Mutations in a minibinder designed against a thioredoxin domain-containing protein

The target was a thioredoxin domain-containing protein from Pseudomonadota, possibly a single domain of it.

Target sequence: MRLSLFLALLLGLATVGPAKADPLPFERGSWAKLSAAHAGQPTVIHFWGLTCAPCLVEMPQWAALKKARPDMRLVLVAADPVPQDPERLDATLARFGLDKAESWSFTDRFYERLRYEIDPAWAGELPRTVMIDRDGKATVLPGVADLAQVRQWLDAQSKSH

Starting binder sequence: DEDEGLTEEERKKKVEKTERKAKKAIARWKRTKGKDEKESEKADLEVQKYVRKLDRLDPGNGKREHKIMKLLEDV

In silico complex, binder last:
Amino acid sequence: MRLSLFLALLLGLATVGPAKADPLPFERGSWAKLSAAHAGQPTVIHFWGLTCAPCLVEMPQWAALKKARPDMRLVLVAADPVPQDPERLDATLARFGLDKAESWSFTDRFYERLRYEIDPAWAGELPRTVMIDRDGKATVLPGVADLAQVRQWLDAQSKSH
Amino acid sequence: DEDEGLTEEERKKKVEKTERKAKKAIARWKRTKGKDEKESEKADLEVQKYVRKLDRLDPGNGKREHKIMKLLEDV
Repeated sequence: MRLSLFLALLLGLATVGPAKADPLPFERGSWAKLSAAHAGQPTVIHFWGLTCAPCLVEMPQWAALKKARPDMRLVLVAADPVPQDPERLDATLARFGLDKAESWSFTDRFYERLRYEIDPAWAGELPRTVMIDRDGKATVLPGVADLAQVRQWLDAQSKSH
Repeated sequence: DEDEGLTEEERKKKVEKTERKAKKAIARWKRTKGKDEKESEKADLEVQKYVRKLDRLDPGNGKREHKIMKLLEDV
């Protein structure tokens, strides 16, 4: 009886973890769903892409920051103008040690609608970082982020707790 | 690329024509979604084609983009 409860507890823990590595599909309406799912929690949303060389160059820095700050709620969104193979996206994140972060990828062919829904002022340039505080206020870092700024933002969110 | 070498006046006329085609495709998409799946998909692809063409012809025009995208939100 206790061995069965122990096995059920272990199985329960295994079922809570990420069972699927594939990125979540990002379609028309997904930005609202993603934002709502993280409402009230300071969240760092980082837009990258397989077709974005500077994105790939900076990935080790993001991985190092996440390791140093495991409390950072990091969401990765692959925002290539043309949908990419989800297995290649997952393999790329795994290569950089970011495969445990919540991951989305643009799968809707209407790319212009997706980028518009995220931010009407954004033309889709990558990389891009959007940091949303617990009140829903967004701070945007266009281009290769100075991760010291991300760290300072994270510290500020802890103080306002 | 048939859009290379346009005068400013020719480019503006082509933008206006393409915008009218986009609005027409959006209207067809609205009429057919949930009723005629094949025509709805065709209209949706035409919307995407014309929006992409507008981005080439008139890059960075946030006001025009907002107007077009707002039509897609009005169901």

All structures were computed, and every effect on binding was inferred from those models rather than measured.

Round 1 introduced R52M into helix 2 of the binder, and the predicted effect was strongly negative. R52 had formed a salt bridge with target E112 and a hydrogen bond to the backbone of target R109. Methionine is long but uncharged and cannot donate a side-chain hydrogen bond, so it could replace neither interaction. The variant could not be placed reliably on the target, which suggested that these polar contacts helped to position the binder. The starting design was kept.

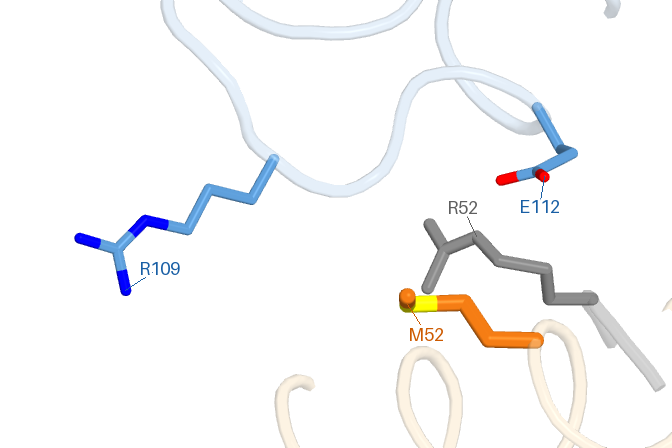
R52M near target R109 and E112, with the old side chain in gray, the new one in orange and the target's residues in blue. In every panel, a dashed line is a polar contact in that particular model; the description keeps to bonds found in a majority of the models.

In round 2, the binder carrying R52K was predicted to bind much more weakly than the starting design. Lysine preserved the positive charge that had paired with target E112, yet the binding mode was again uncertain, leaving no new contacts to interpret. Arginine reaches farther than lysine and spreads its hydrogen-bond donors across a flat guanidinium group, which may suit it better to engaging E112 and the R109 backbone together. R52 was retained.

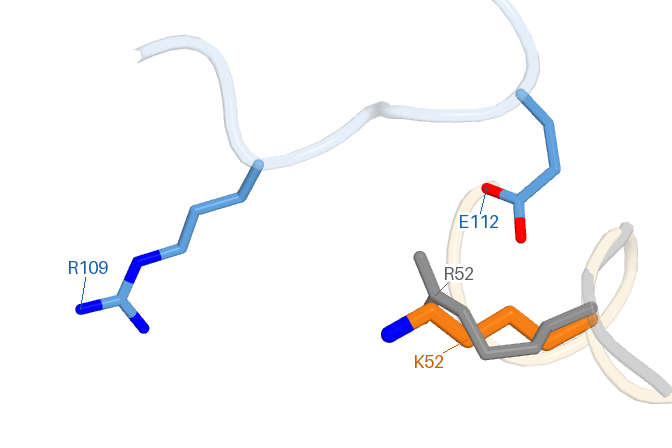
R52K near target R109 and E112, with the variant superimposed on the earlier design's pose.

Round 3 tested M69F in binder helix 3, and predicted affinity was lower. M69 had lain against target F110, E112, R113 and Y116 and made a backbone hydrogen bond with R113. Phenylalanine touched the same residues, but that bond disappeared, as did the salt bridge from binder D55 to target R115 and the contact of binder L72 with F110. A rigid ring probably fitted this crowded spot less well than a flexible methionine and disturbed its neighbors. The mutation was dropped.

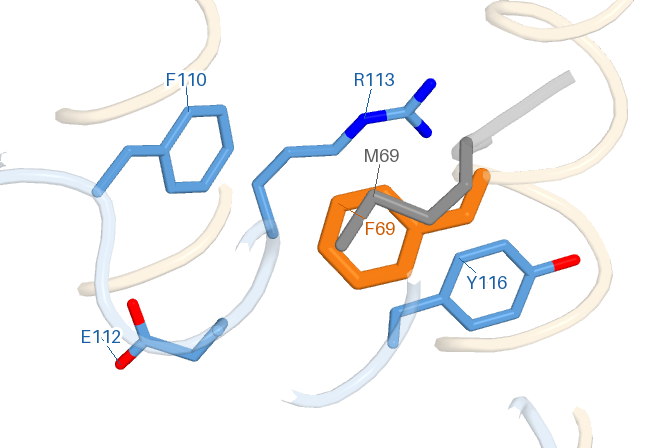
M69F among target F110, E112, R113 and Y116.

Q48R, made in binder helix 2 in round 4, was predicted to impair binding. Q48 had rested against target F110. Arginine kept that contact and added a hydrogen bond to the backbone of target R109, while binder H66 gained packing against target Y116. These gains did not account for the result. One possibility was that another positive charge was unwelcome on a target surface already rich in arginine. The starting design remained the best design so far.

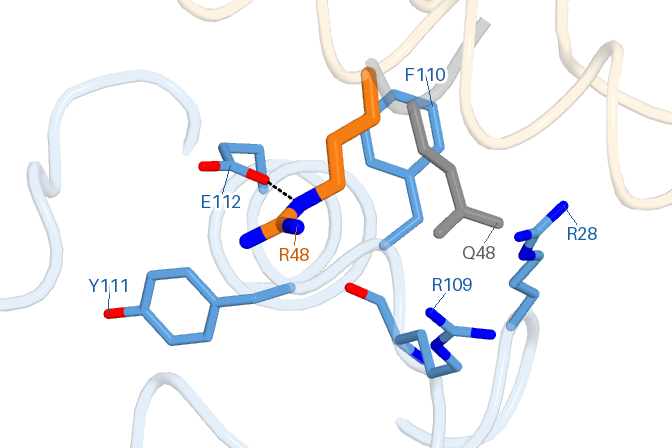
Q48R with target R28, R109, F110, Y111 and E112.

Round 5 made E73K in binder helix 3, and the predicted effect was large and negative. E73 had formed a salt bridge with target R113, and the variant lacked a dependable docked arrangement. Reversing the charge presumably replaced an attraction with a repulsion, although this mutation could not separate the loss of the acid from the arrival of the base. E73 stayed in place.

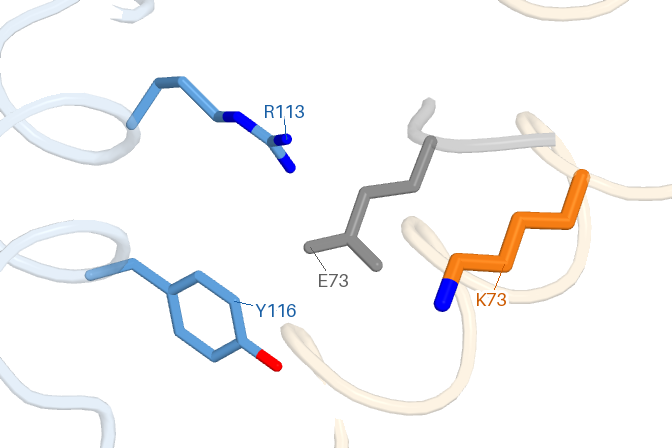
E73K near target R113 and Y116, with the variant overlaid on the earlier design's pose.

In round 6, G62A in binder helix 3 was predicted to improve binding. Neither glycine nor alanine made a persistent contact with the target, so the interface offered no direct explanation. Alanine favors a helical backbone much more than glycine does, and it may have steadied the helix that presented binder E65, H66 and M69 to the target. The G62A variant became the best design so far.

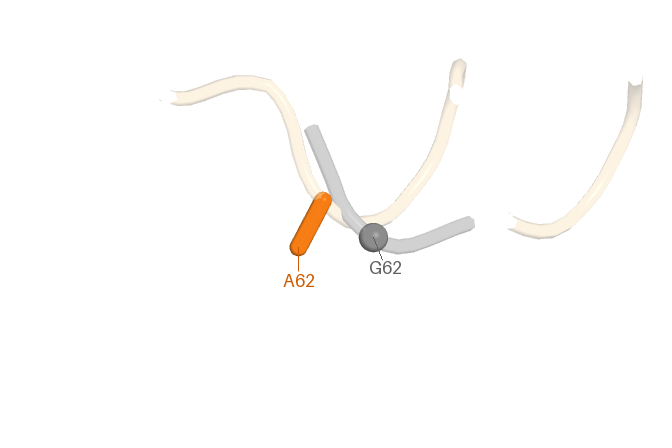
G62A, with no target residue near enough to be drawn.

Round 7 added D44E in binder helix 2, and predicted affinity was higher. D44 had formed a salt bridge with target R28, whereas the longer glutamate had no consistent partner. Elsewhere, binder W29 in helix 1 came to lie against target F110, binder E65 gained packing against target Y116, and binder E73 made a backbone hydrogen bond with R28. Binder M69 lost its contact with F110 and its backbone hydrogen bond with target R113.

The benefit therefore appeared to be indirect, arising perhaps from this redistribution of contacts or from the greater helix propensity of glutamate. D44E was carried forward together with G62A.

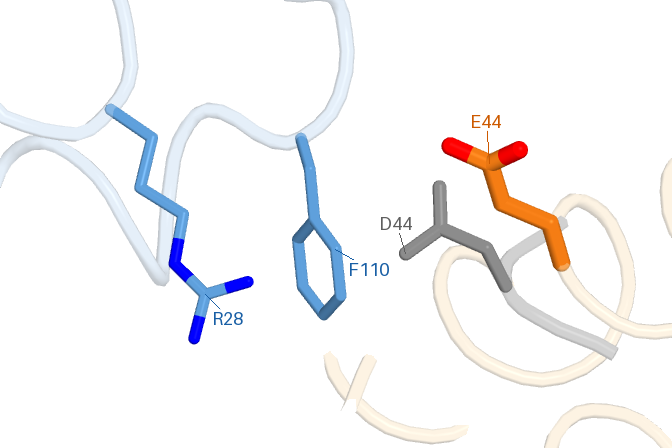
D44E with target R28 and F110.

With E65N in helix 3, tested in round 8, the binder was predicted to bind far more weakly than the best design so far. E65 had paired with target R115 and lain against target Y116. The shorter, neutral asparagine maintained neither contact, and the binder shifted on the target. Binder E44 now formed salt bridges with target R28 and R113 and touched target F110, but binder W29 and V51 left F110, and binder R52 lost its hydrogen bond to the target R109 backbone. The glutamate thus seemed to anchor the original arrangement, and it was kept.

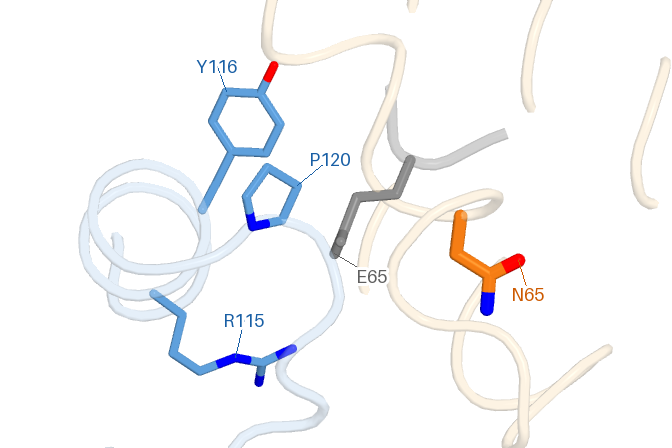
E65N near target R115, Y116 and P120.

Round 9 examined V47T in binder helix 2, and the predicted effect was negative. Both valine and threonine sat against target F110, so the contact itself survived. The two side chains are similar in shape, but threonine has a hydroxyl in place of one methyl group. Placing that polar group beside an aromatic ring, with no new hydrogen bond to the target in return, was the likely cost. V47 was retained.

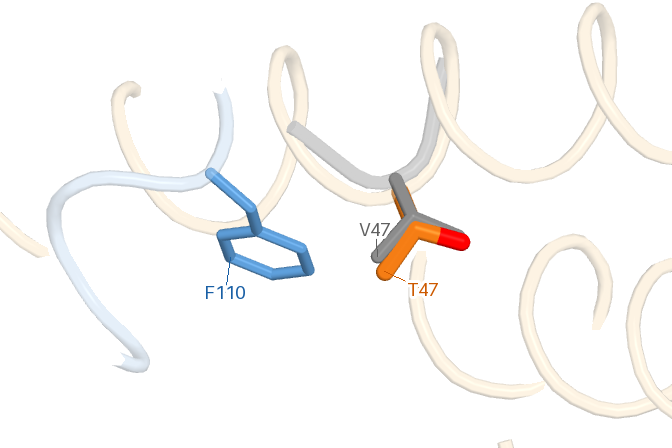
V47T beside target F110.

Round 10 applied R52K to the binder containing G62A and D44E, and predicted affinity was much lower. This time the contacts could be read. Lysine kept the salt bridge with target E112 and the hydrogen bond to the target R109 backbone, but lacked the packing against E112 that arginine made in this background. Binder W29 lost target F110, and binder E73 and V75 lost their backbone hydrogen bonds with target R28.

New contacts from binder E44 to R28, H66 to target Y116 and L72 to target R113 did not compensate. Together with rounds 1 and 2, this suggested that position 52 depended on the shape of arginine as well as its charge. The mutation was discarded.

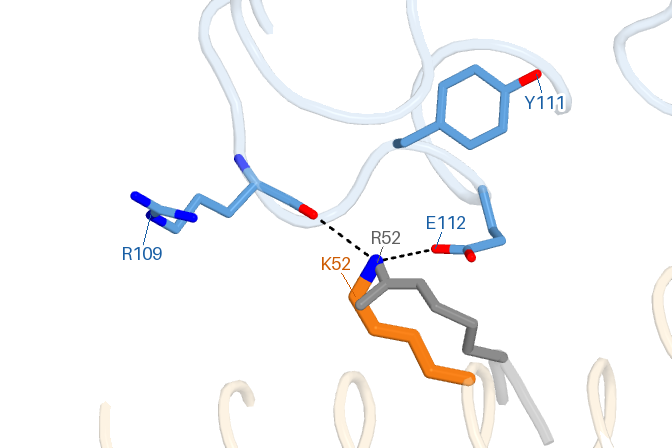
R52K with target R109, Y111 and E112.

In round 11, V75H at the binder's C-terminus was predicted to impair binding severely. V75, which lay outside the helices, had made a backbone hydrogen bond with target R28. Histidine had no lasting contact with the target, and the binder moved. Binder E44 gained contacts with R28 and target F110, and binder Q48 hydrogen-bonded to the target R109 backbone, while R52 lost its own bond to that backbone and W29 and V51 separated from F110. The losses resembled those of round 8, but it was unclear why a terminal side chain should cause them. V75 was kept.

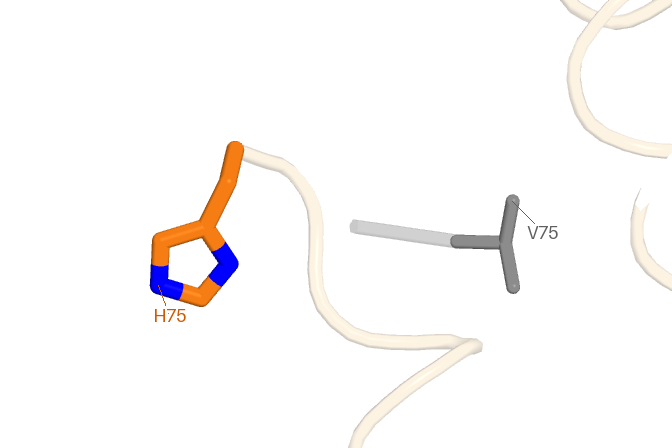
V75H, with the old binder superimposed on the new pose and no target residue close enough to be drawn.

H66F in binder helix 3 followed in round 12, and the variant was predicted to bind more weakly. H66 had formed a hydrogen bond with target Y116. Phenylalanine could not make that bond and only grazed the tyrosine, so the larger ring brought no useful aromatic packing. Either the missing bond or a poor fit of the bulky, nonpolar side chain could have been responsible, and this round did not distinguish between them. The best design so far was unchanged.

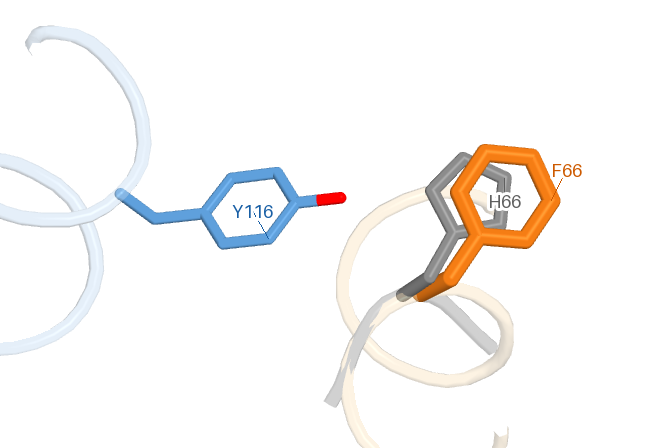
H66F beside target Y116.

Round 13 introduced E65K into the binder, with a strongly negative predicted effect. The salt bridge from E65 to target R115 gave way to two positive charges in close proximity. Lysine still lay against target Y116, and it also reached target P120 and hydrogen-bonded to the backbone of P120 and W122. Binder H66 gained packing against Y116, but binder R52 lost its bond to the target R109 backbone. Since neutral asparagine had also fared badly, the loss of the acidic partner for R115 was the probable common cause. E65 was retained.

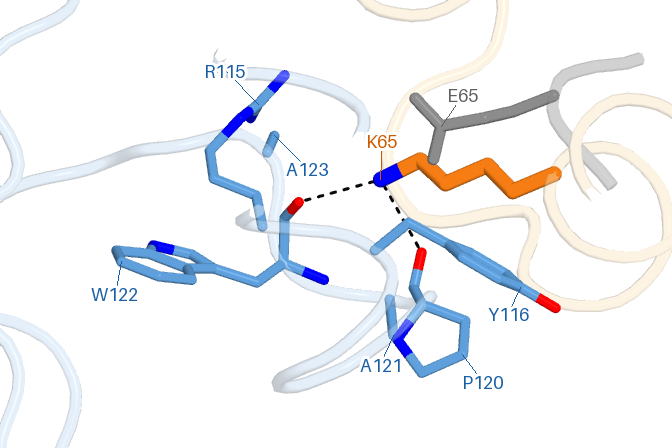
E65K with target R115, Y116, P120, A121, W122 and A123.

Round 14 tested Q48I in binder helix 2, and the variant was predicted to bind more tightly. Glutamine had touched only target F110, whereas isoleucine lay against both F110 and R109. Binder E41 and E44 each gained a salt bridge with R109, and E41 also packed against it, although binder E73 lost its backbone hydrogen bond with target R28.

A nonpolar side chain plausibly suited the ring of F110 and the aliphatic stem of R109, leaving the charged tip of R109 to the nearby glutamates. This reading also fitted the poorer result with arginine at position 48 in round 4. Q48I joined G62A and D44E in the best design so far.

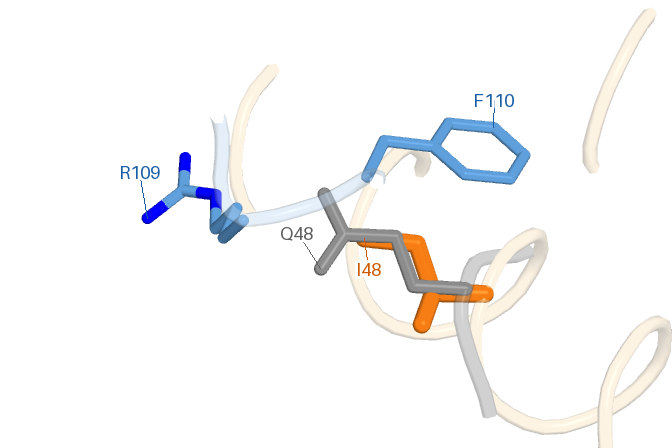
Q48I against target R109 and F110.

In round 15, E41Q in binder helix 2 left predicted affinity essentially unchanged. E41 had packed against target R109 and formed a salt bridge with it, while the neutral glutamine made only marginal contact. That salt bridge therefore appeared dispensable, possibly because binder E44 also paired with R109. The mutation offered no advantage and was not adopted.

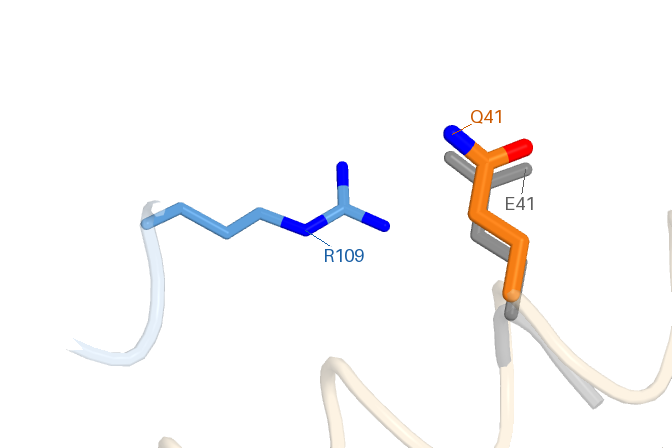
E41Q near target R109.

Round 16 placed E65K in the binder that now included Q48I, and it was predicted to bind much more weakly. Lysine stayed against target Y116 and hydrogen-bonded to the target P120 backbone, but the salt bridge with target R115 was gone. Binder L72 also lost its packing and backbone hydrogen bond with target R113. No close approach of like charges appeared this time, which again pointed to the missing salt bridge more than to repulsion alone. E65 was kept.

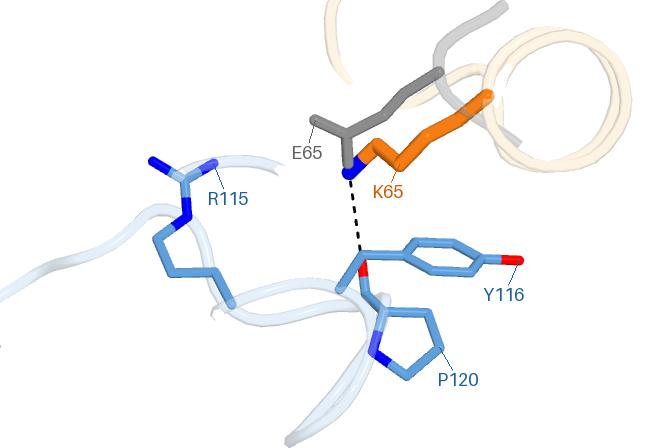
E65K with target R115, Y116 and P120.

Round 17 made H66A in the binder, and the predicted effect was neutral. Alanine gave up the hydrogen bond from H66 to target Y116 and scarcely reached the tyrosine. The bond thus seemed to contribute little, and the penalty for H66F more likely reflected the bulk of phenylalanine, although the two mutations were tested in different backgrounds. H66 was left in place.

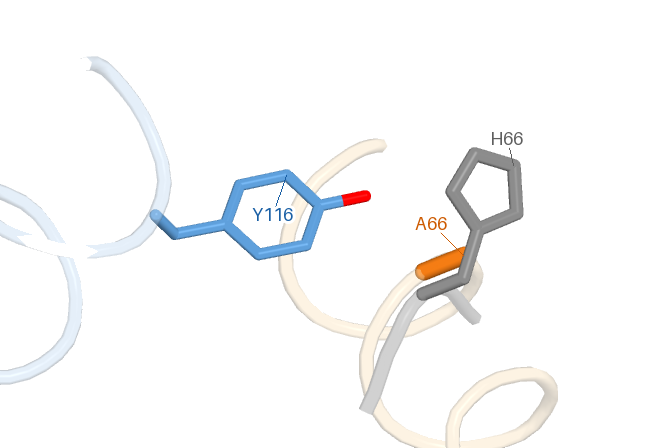
H66A beside target Y116.

The best design overall was the one obtained in round 14, carrying D44E, Q48I and G62A. Its interface was modelled with confidence, and its predicted affinity was much higher than that of the starting design.

Final binder sequence: DEDEGLTEEERKKKVEKTERKAKKAIARWKRTKGKDEKESEKAELEVIKYVRKLDRLDPGNAKREHKIMKLLEDV

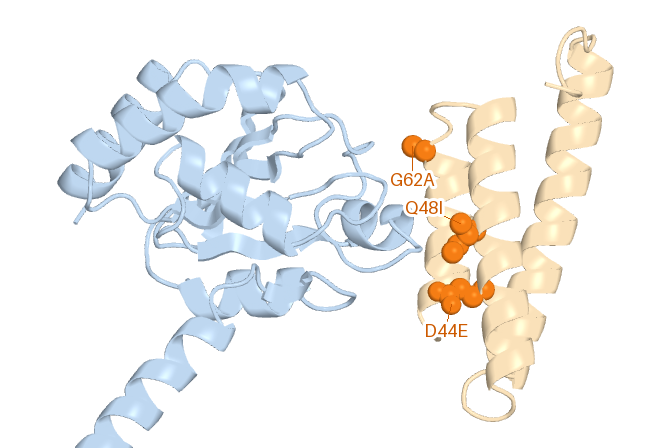
The final complex, with the target in pale blue, the binder in pale orange and the side chains that differ from the start as orange spheres.

Taken together, the predictions favored a binder that surrounded target F110 with nonpolar side chains and matched the charges nearby. Binder W29, V47, I48, V51 and L72 covered F110, with valine preferred to threonine at 47 and isoleucine to glutamine or arginine at 48. The flexible M69 suited target E112, R113 and Y116 better than an aromatic ring did. The most sensitive charged positions were binder 52, which needed arginine for E112 and the R109 backbone, and 65, which needed glutamate for target R115. Glutamate was also strongly preferred to lysine at 73, initially the partner of R113.

The models further favored the helix-forming A62 and E44, the latter ultimately paired with target R109, and valine over histidine at the C-terminus. They tolerated the loss of the salt bridge at binder 41 or the hydrogen bond at 66. The changes to avoid were added positive charge facing the target's arginines, a polar group at 47, bulky rings at 66 or 69, and replacement of R52 or E65, even when new contacts formed in exchange.